# Mutating a minibinder against a fructosidase inhibitor from Actinidia

The target is the cell wall / vacuolar inhibitor of fructosidase from Actinidia.

Target sequence: MSMSFTMTRVVLLFLFVSSALNYRSQADLIDKTCMETQYSGLCISTLRSSRSSKGADRDGLVRIIFQTGLAKATSTLNLVNNLLKRATDGSPLQECLETCADVYETIQIYVQDSLEDVGVNNNEAADYGEKAENELQDCEQAFSEKNIKTPLPLVANNNVVKQLVIIGTDLVVV

Starting binder sequence: GALARKLVRKSFKILKANAARMTPDQRAEAKNLIKKITFADPNKTTDDDLRDRFQDHADYVEAAVA

Predicted structure:
């Protein structure tokens, strides 16, 4: 009884300590990885908030960044489409929002291509990331060219998508 | 440039509108034709070259779904 109970407690303590050490090394991997991007704060907060980061290697962490960027691009396309429902037919606002919808559909494709190339062809992953980043300027440029303000929720989402794509691109070229 | 990005967006719209009537190999080739616009060397590629590459993509997709 006493030896069996003692052995059970030693095994449970070993499993607990082993799990805590693995958790610590994963937190260190996130911090080390995110030191290699210009947006280290967003990188850390994104990876720490994702359950998929548990057990991921460095390539897995980079894939999580691109997956987060893809999810944000998707929600931004939904935002643009919702704004289009309320835009007056033939208006300059409608035209700008249609451009941004086309931009975000293209961003989804590029970010998906980057995601698929992580750890397989990192140079190509970075190239698609750069193309996605360049697409974002056309959405803002459409509004500027018509002298109308970009809707603030779209400005905010553009900035987050841009930063996530830059993080992923920074990390694949290191 | 700006023209290349515009032509790429048009190319993806054409592919999306027709993809259900294309085989996986045809979709892959259509995507390869888009890559020729996406990754065109700006120092060696004129606007007319870009328009020709866009037309090649559009023609390929049209033939695939005919």
């Amino acid at each position: 009884m006493s030896m069996s109970f003692t052995m059970t407690r030693v095994v449970l303590l070993f499993l607990f300590v082993s799990s805590a050490l693995n958790y610590r090394s994963q937190a260190d991997l996130i911090d080390k990885t995110c030191m290699e991007t210009q947006y280290s704060g967003l990188c850390i907060s994104t990876l720490r908030s994702s359950r998929s980061s548990k057990g991921a290697d460095r390539d897995g962490l980079v894939r999580i960044i691109f997956q987060t960027g893809l999810a944000k691009a998707t929600s931004t396309l939904n935002l643009v489409n919702n704004l289009l429902k309320r835009a007056t037919d033939g208006s300059p606002l409608q035209e700008c929002l249609e451009t941004c919808a086309d931009v975000y559909e293209t961003i989804q494709i590029y970010v998906q291509d980057s995601l698929e190339d992580v750890g397989v062809n990192n140079n190509e992953a970075a190239d698609y990331g750069e193309k996605a980043e360049n697409e974002l300027q056309d959405c803002e440029q459409a509004f500027s060219e018509k002298n109308i303000k970009t809707p603030l929720p779209l400005v905010a989402n553009n900035n987050v998508v841009k930063q996530l794509v830059i993080i992923g691109t920074d990390l694949v070229v290191v | 440039g700006a023209l290349a990005r515009k032509l790429v967006r048009k190319s993806f719209k054409i592919l999306k509108a027709n993809a259900a009537r294309m085989t996986p190999d045809q979709r892959a080739e259509a995507k390869n034709l888009i890559k020729k616009i996406t990754f065109a060397d700006p120092n060696k590629t004129t606007d007319d070259d870009l328009r020709d590459r866009f037309q090649d993509h559009a023609d390929y997709v049209e033939a695939a779904v005919a």

All structures and binding effects described here are predicted by computation, and none has been measured.

## 1. F12L and K13R

The first mutant changes two neighbors on the binder's first helix. F12 rests against the target's T106, I109 and Y110, while K13 forms a salt bridge with the target's D102.

Were the binder to take on F12L and K13R, the predicted result would be a loss of binding. The mutant cannot be placed reliably on the target. Leucine may cover less surface than the ring, or arginine may fit differently despite keeping the charge, but the two effects cannot be separated. The starting design stays.

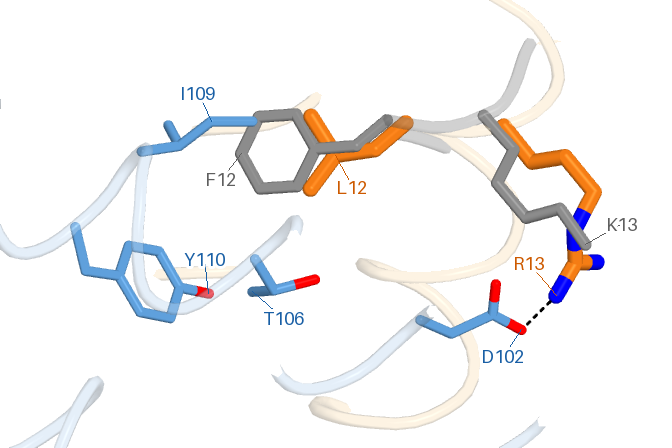
F12L and K13R near the target's D102, T106, I109 and Y110, with old side chains in gray, new ones in orange and target residues in blue. Dashes in these pictures mark polar contacts in a single prediction; the discussion ignores those that don't recur across predictions.

## 2. R9L

The binder's R9, also on the first helix, touches the target's D102 and V103 and forms salt bridges with E135 and D138. R9L replaces it with a shorter, nonpolar side chain.

R9L seems to enhance predicted affinity. The binder shifts, and L9 settles against the target's D102, E105 and T106. The binder's R5 moves onto D102, V103 and T106, no longer nestling against N134 and D138 but still pairing with the charges of E135 and D138. The binder's F12 loses touch with T106.

Probably one arginine is enough for this acidic patch, while leucine suits the carbon-rich parts of the side chains nearby. R9L is carried forward.

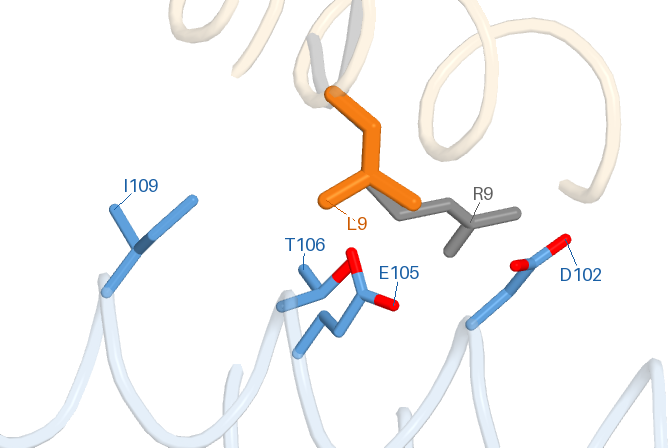
R9L with the target's D102, E105, T106 and I109, the old binder overlaid on the new pose.

## 3. T38V

On the binder's second helix, T38 touches the target's Y110 and K131, and its backbone hydrogen-bonds to K131. T38V swaps its hydroxyl for a methyl group.

Following T38V, predicted binding to the target is reduced. V38 keeps those interactions and also reaches the target's Y128, so the contacts do not explain the decline. Touching more of the target does not guarantee a gain. The mutation is set aside.

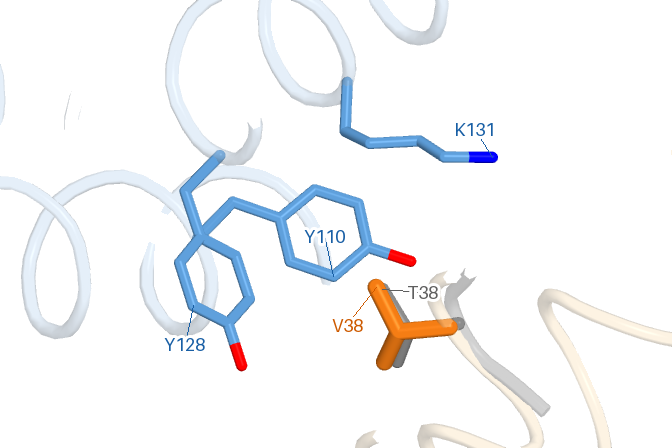
T38V beside the target's Y110, Y128 and K131.

## 4. F39D

The binder's F39, on the second helix, lies against the target's D127, Y128 and K131. F39D replaces its ring with a short acidic side chain.

Given F39D, the model expects greatly diminished binding, and it finds no dependable arrangement for the complex. Aspartate could in principle pair with K131, but it removes a broad nonpolar surface and puts a negative charge near D127, both likely costs. F39 stays.

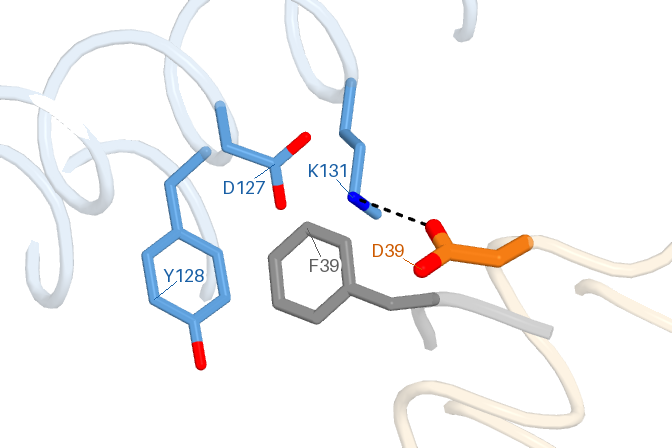
F39D with the target's D127, Y128 and K131.

## 5. R5S and F12I

Both mutations lie on the binder's first helix. R5 runs along the target's D102, V103 and T106 and forms salt bridges with E135 and D138, while F12 now touches I109.

The binder bearing R5S and F12I is predicted to fall far short of the best design so far. Its position on the target becomes uncertain. Serine lacks arginine's reach and charge, and isoleucine lacks the flat ring, so either change could be responsible. Neither is kept.

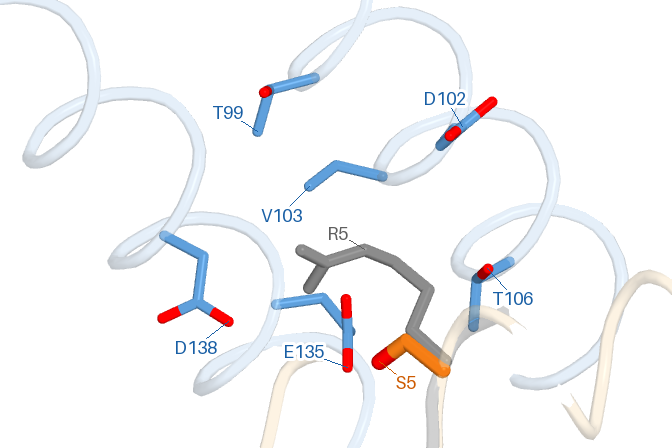
R5S near the target's D102, V103, T106, E135 and D138, with the mutant overlaid on the earlier design's pose.

## 6. F39Y

F39Y adds a hydroxyl to the binder ring that meets the target's D127, Y128 and K131.

Were the binder to take on F39Y, the predicted result would be a large loss of binding. No trustworthy pose emerges. The hydroxyl may lack room, or it may be shielded from water without finding a hydrogen-bond partner. Even a conservative change can be costly, and F39 is retained.

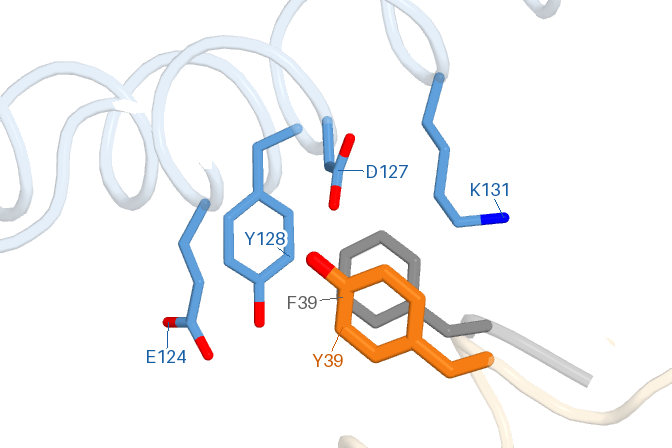
F39Y among the target's E124, D127, Y128 and K131.

## 7. L9F and K35M

The binder's L9 sits against the target's D102, E105 and T106. On the binder's second helix, K35 forms a salt bridge with the target's E124.

Together, L9F and K35M seem to diminish predicted affinity sharply, leaving the binder's placement unresolved. A rigid ring may crowd the space that leucine fills, and methionine cannot make a salt bridge. The loss cannot be assigned to either alone, and both are dropped.

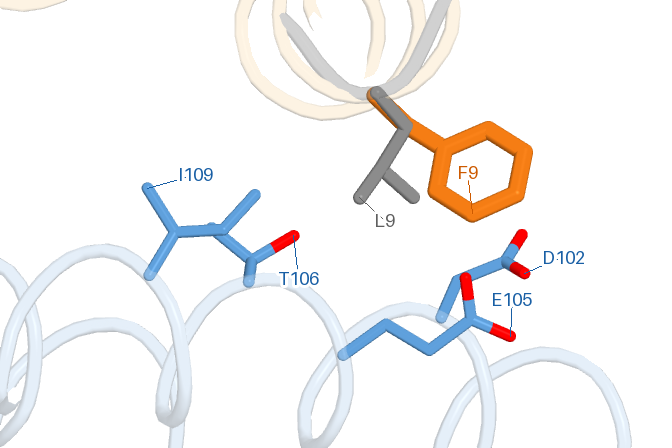
L9F near the target's D102, E105, T106 and I109, with the mutant overlaid on the earlier design's pose.

## 8. F12Y and F54M

The binder's F12 touches the target's I109. F54, on the binder's third helix, makes no lasting contact with the target.

Following F12Y and F54M, predicted binding is greatly enhanced. Y12 still lies against I109 and M54 remains out of contact, so the contacts leave the gain unexplained. Tyrosine's hydroxyl may suit the polar surroundings of I109, or methionine may change how the binder's helices fit together. Neither mutation can take sole credit, and both are carried forward.

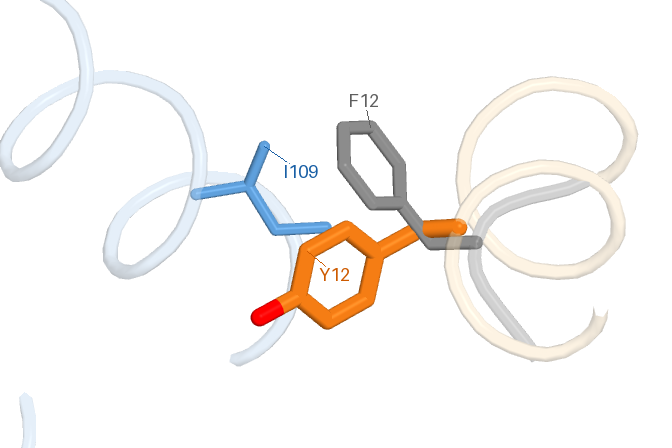
F12Y beside the target's I109.

## 9. R5E and K31A

The binder's R5 touches the target's D102, V103 and T106 and pairs with E135 and D138. In the best design so far, K31 on the binder's second helix forms salt bridges with the target's D113 and E116.

Given R5E and K31A, the model expects far weaker binding and cannot settle on a pose. Glutamate would face like charges, and alanine can neither reach nor attract the acids that lysine did. Both changes plausibly hurt on this acidic surface, in unknown shares. Neither is adopted.

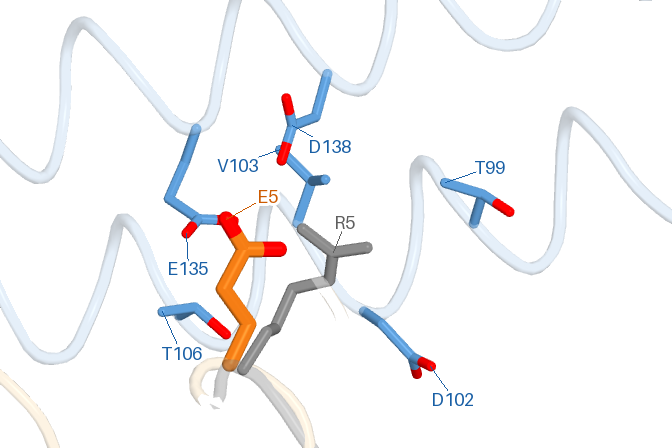
R5E near the target's D102, V103, T106, E135 and D138, with the mutant overlaid on the earlier design's pose.

## 10. T38V

T38V is now made in a binder that carries Y12 and M54. Here T38 touches the target's Y110, Y128 and K131, with a backbone hydrogen bond to K131.

The binder bearing T38V is predicted to underperform the best design so far. V38 has the same partners and keeps the hydrogen bond, which does not depend on the hydroxyl. Again the contacts offer no reason for the loss, and threonine stays.

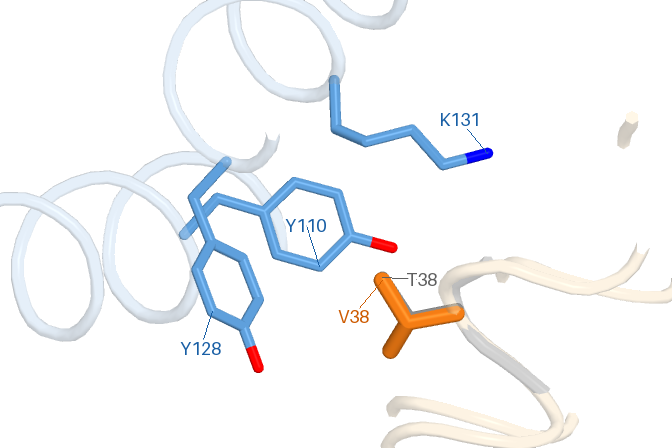
T38V with the target's Y110, Y128 and K131.

## 11. L9Q and K31E

This mutant alters the binder's L9, which touches the target's D102, E105 and T106, and its K31, which pairs with D113 and E116.

Were the binder to take on L9Q and K31E, the predicted result would be weaker binding. Q9 hydrogen-bonds to the target's T106 and to both the side chain and backbone of D102, while E31 loses contact with the target. Elsewhere, the binder's Y12 gains a hydrogen bond to D113, and its K35 leans against E124.

The new bonds apparently do not make up for losing leucine's fit, lysine's charge, or both. Polar groups must give up water to bond with each other, so the net gain is often small. The pair is discarded.

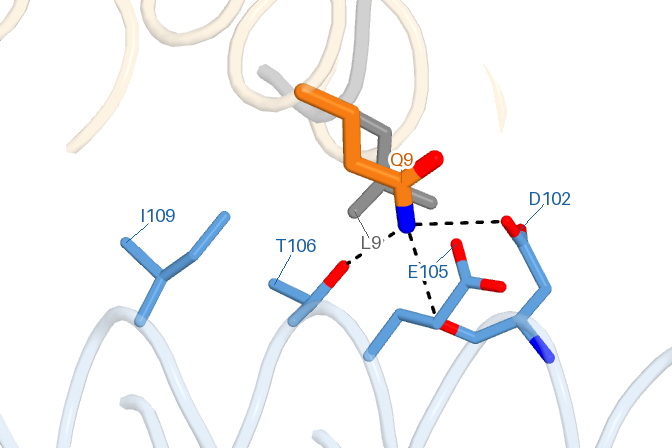
L9Q with the target's D102, E105, T106 and I109.

## 12. L9T and K31R

The same binder positions now receive threonine and arginine. They replace L9, against the target's D102, E105 and T106, and K31, paired with D113 and E116.

L9T with K31R seems to diminish predicted affinity greatly. T9 hydrogen-bonds to T106 but loses leucine's snug contacts, and R31 only grazes D113 and E116. Threonine may be too small, and keeping a positive charge evidently need not preserve a salt bridge. Which matters more is unknown, and neither mutation is kept.

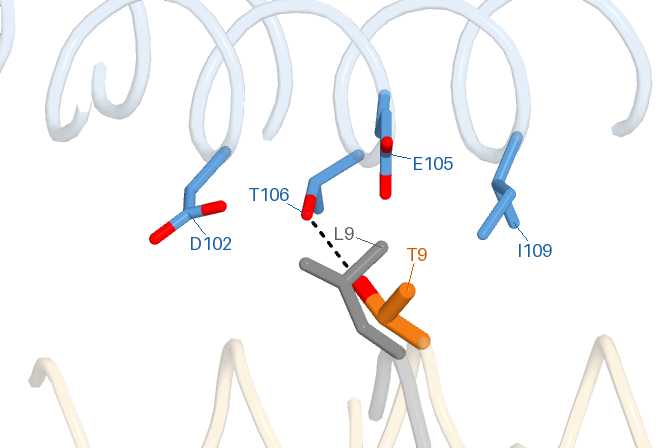
L9T with the target's D102, E105, T106 and I109.

## 13. P24E

P24, in the binder's second helix, has no consistent contact with the target. P24E exchanges its rigid ring for a flexible acidic side chain.

Following P24E, predicted binding is essentially unaltered. E24 also stays clear of the target, probably too far away for its charge to matter. The best design so far keeps P24.

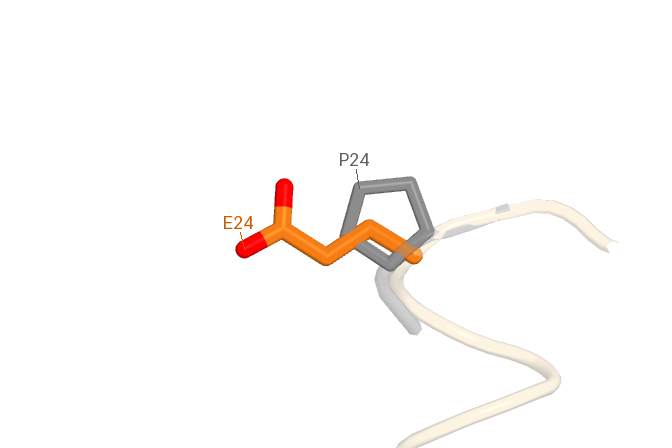
P24E, with no target residue close enough to be drawn.

## 14. T38V and H57F

The binder's T38 touches the target's Y110, Y128 and K131 and hydrogen-bonds to K131 through its backbone. H57, on the binder's third helix, does not engage the target.

Given T38V and H57F, the model expects improved binding. V38 keeps threonine's contacts, F57 stays off the interface, and the binder's K31 loses its salt bridge to the target's E116.

Since T38V alone does worse in this same background, H57F makes the difference, at least when V38 is present. The contacts do not show how, though phenylalanine may steady the binder's own fold. H57F is not tested alone, so whether it needs V38 is unknown. Both mutations are carried forward.

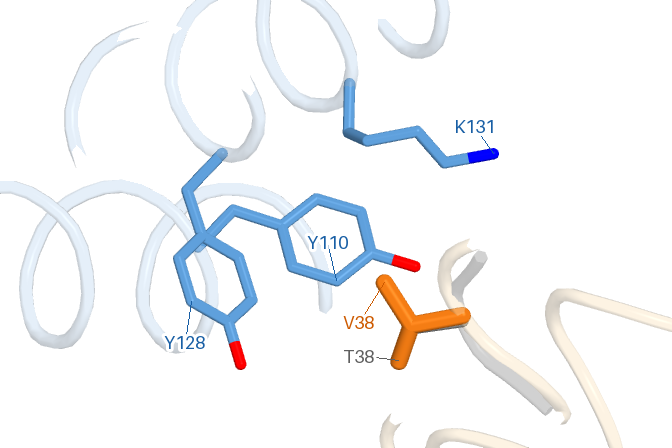
T38V against the target's Y110, Y128 and K131.

## 15. V8M and L9M

On the binder's first helix, V8 touches the target's Y110, and L9 touches D102, E105 and T106. Both become the longer, more flexible methionine.

The binder bearing V8M and L9M is predicted to do far worse than the best design so far. M8 spreads across the target's T106, I109 and Y110, while M9 meets E105 and I109 and leaves D102 and T106. The binder's R5 also loses contact with V103. The longer side chains may together disturb how this helix sits. V8 and L9 stay.

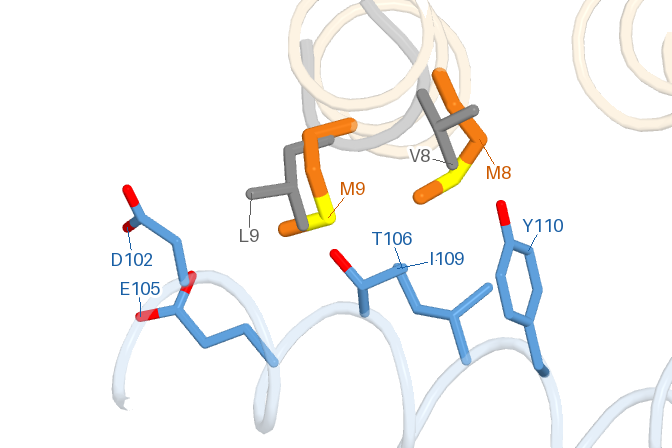
V8M and L9M with the target's D102, E105, T106, I109 and Y110.

## 16. F39M

F39M puts a flexible nonpolar chain in place of the binder ring that rests on the target's D127, Y128 and K131.

Were the binder to take on F39M, the predicted result would be a loss of binding. M39 reaches the same residues, and the binder's K31 regains its salt bridge with the target's E116. Methionine probably supplies some of the nonpolar surface this site favors, but without the ring's flat, rigid shape. F39 remains.

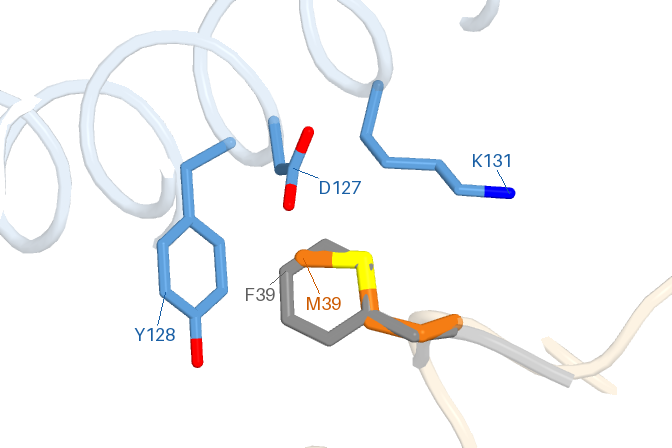
F39M with the target's D127, Y128 and K131.

## 17. D52E

The binder's D52 lies on the third helix, without any persistent target contact. D52E lengthens it by one carbon and keeps its charge.

D52E seems to leave predicted affinity about the same. E52 does not reach the target either, and so mild a change away from the interface probably has little to disturb. It is not carried forward.

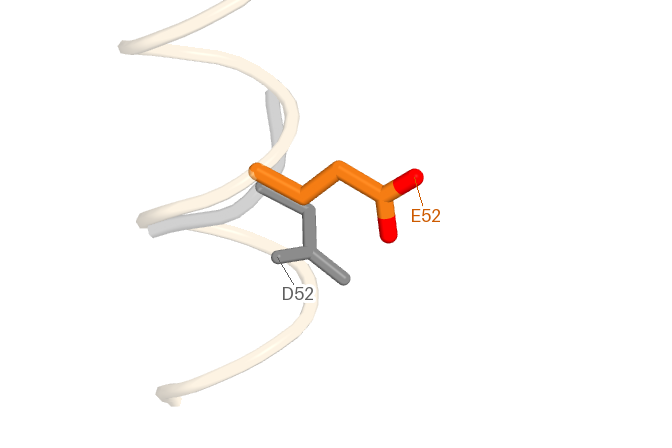
D52E, with no target residue near enough to be shown.

## 18. F39W

F39W enlarges the binder's aromatic side chain where it meets the target's D127, Y128 and K131.

Following F39W, predicted binding is greatly reduced. W39 touches the same residues, so the contacts alone do not account for this. Alongside the aspartate, tyrosine and methionine mutants, the result suggests a site that favors phenylalanine's particular size, flatness and lack of polar groups. F39 is kept.

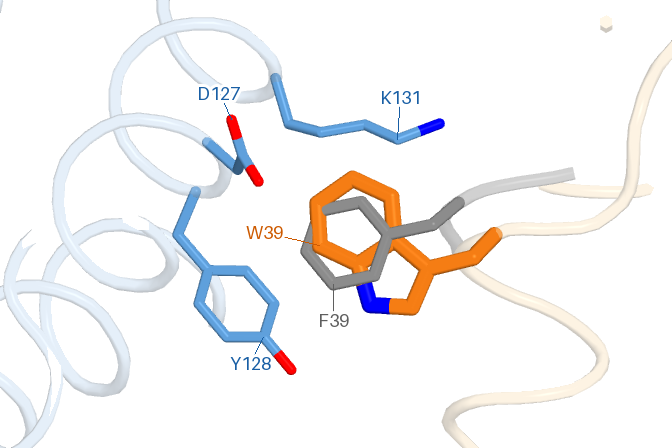
F39W beside the target's D127, Y128 and K131.

## 19. K35R

The binder's K35 forms a salt bridge with the target's E124. K35R keeps the positive charge but spreads it over a larger group.

Given K35R, the model expects diminished binding. R35 keeps the salt bridge and also presses against E124, so no lost contact explains the result. Lysine's slimmer tip may simply fit better, and K35 stays.

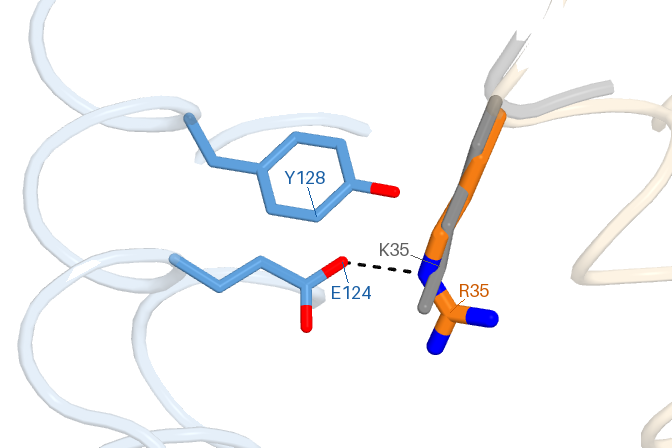
K35R near the target's E124 and Y128.

## The resulting design

The best design overall is mutant 14, which carries R9L, F12Y, T38V, F54M and H57F. It is predicted to bind far better than the starting design, and its interface is modelled with confidence.

Final binder sequence: GALARKLVLKSYKILKANAARMTPDQRAEAKNLIKKIVFADPNKTTDDDLRDRMQDFADYVEAAVA

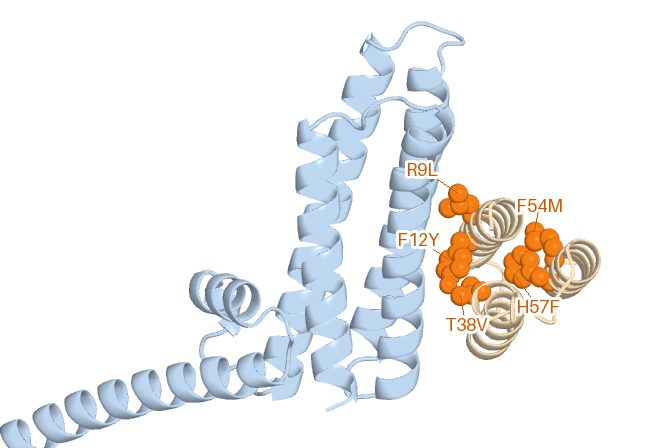
The final complex, with the target in pale blue, the binder in pale orange and the side chains that differ from the start as orange spheres.

## What this target wants from a binder

The predictions favor a binder whose first two helices bring closely fitted nonpolar side chains and positive charges to an acidic, helical surface.

On the binder's first helix, they favor arginine at position 5, lying along the target's D102, V103 and T106 and pairing with E135 and D138. Position 9 prefers leucine to arginine against D102, E105 and T106. V8 meets the target's Y110, while Y12 touches I109 and, in the final model, hydrogen-bonds to D113. Apart from R9L, the evidence at these positions comes from paired mutations.

On the second helix, the clearest preference is for phenylalanine at position 39, against the target's D127, Y128 and K131. Lysines at binder positions 31 and 35 pair with the target's D113 and E124. Position 38 holds a small branched side chain against Y110, Y128 and K131, with its backbone bonded to K131, although valine comes out ahead of threonine only when accompanied by H57F. The binder's M54 and F57 both arrive in improved mutants without touching the target, so positions behind the interface deserve attention too.

The predictions argue against replacing the binder's F39, removing or reversing its charges at positions 5 and 31, and exchanging L9 for bulkier, longer or polar side chains. They also warn against assuming that arginine can stand in for lysine, or that an added contact means tighter predicted binding.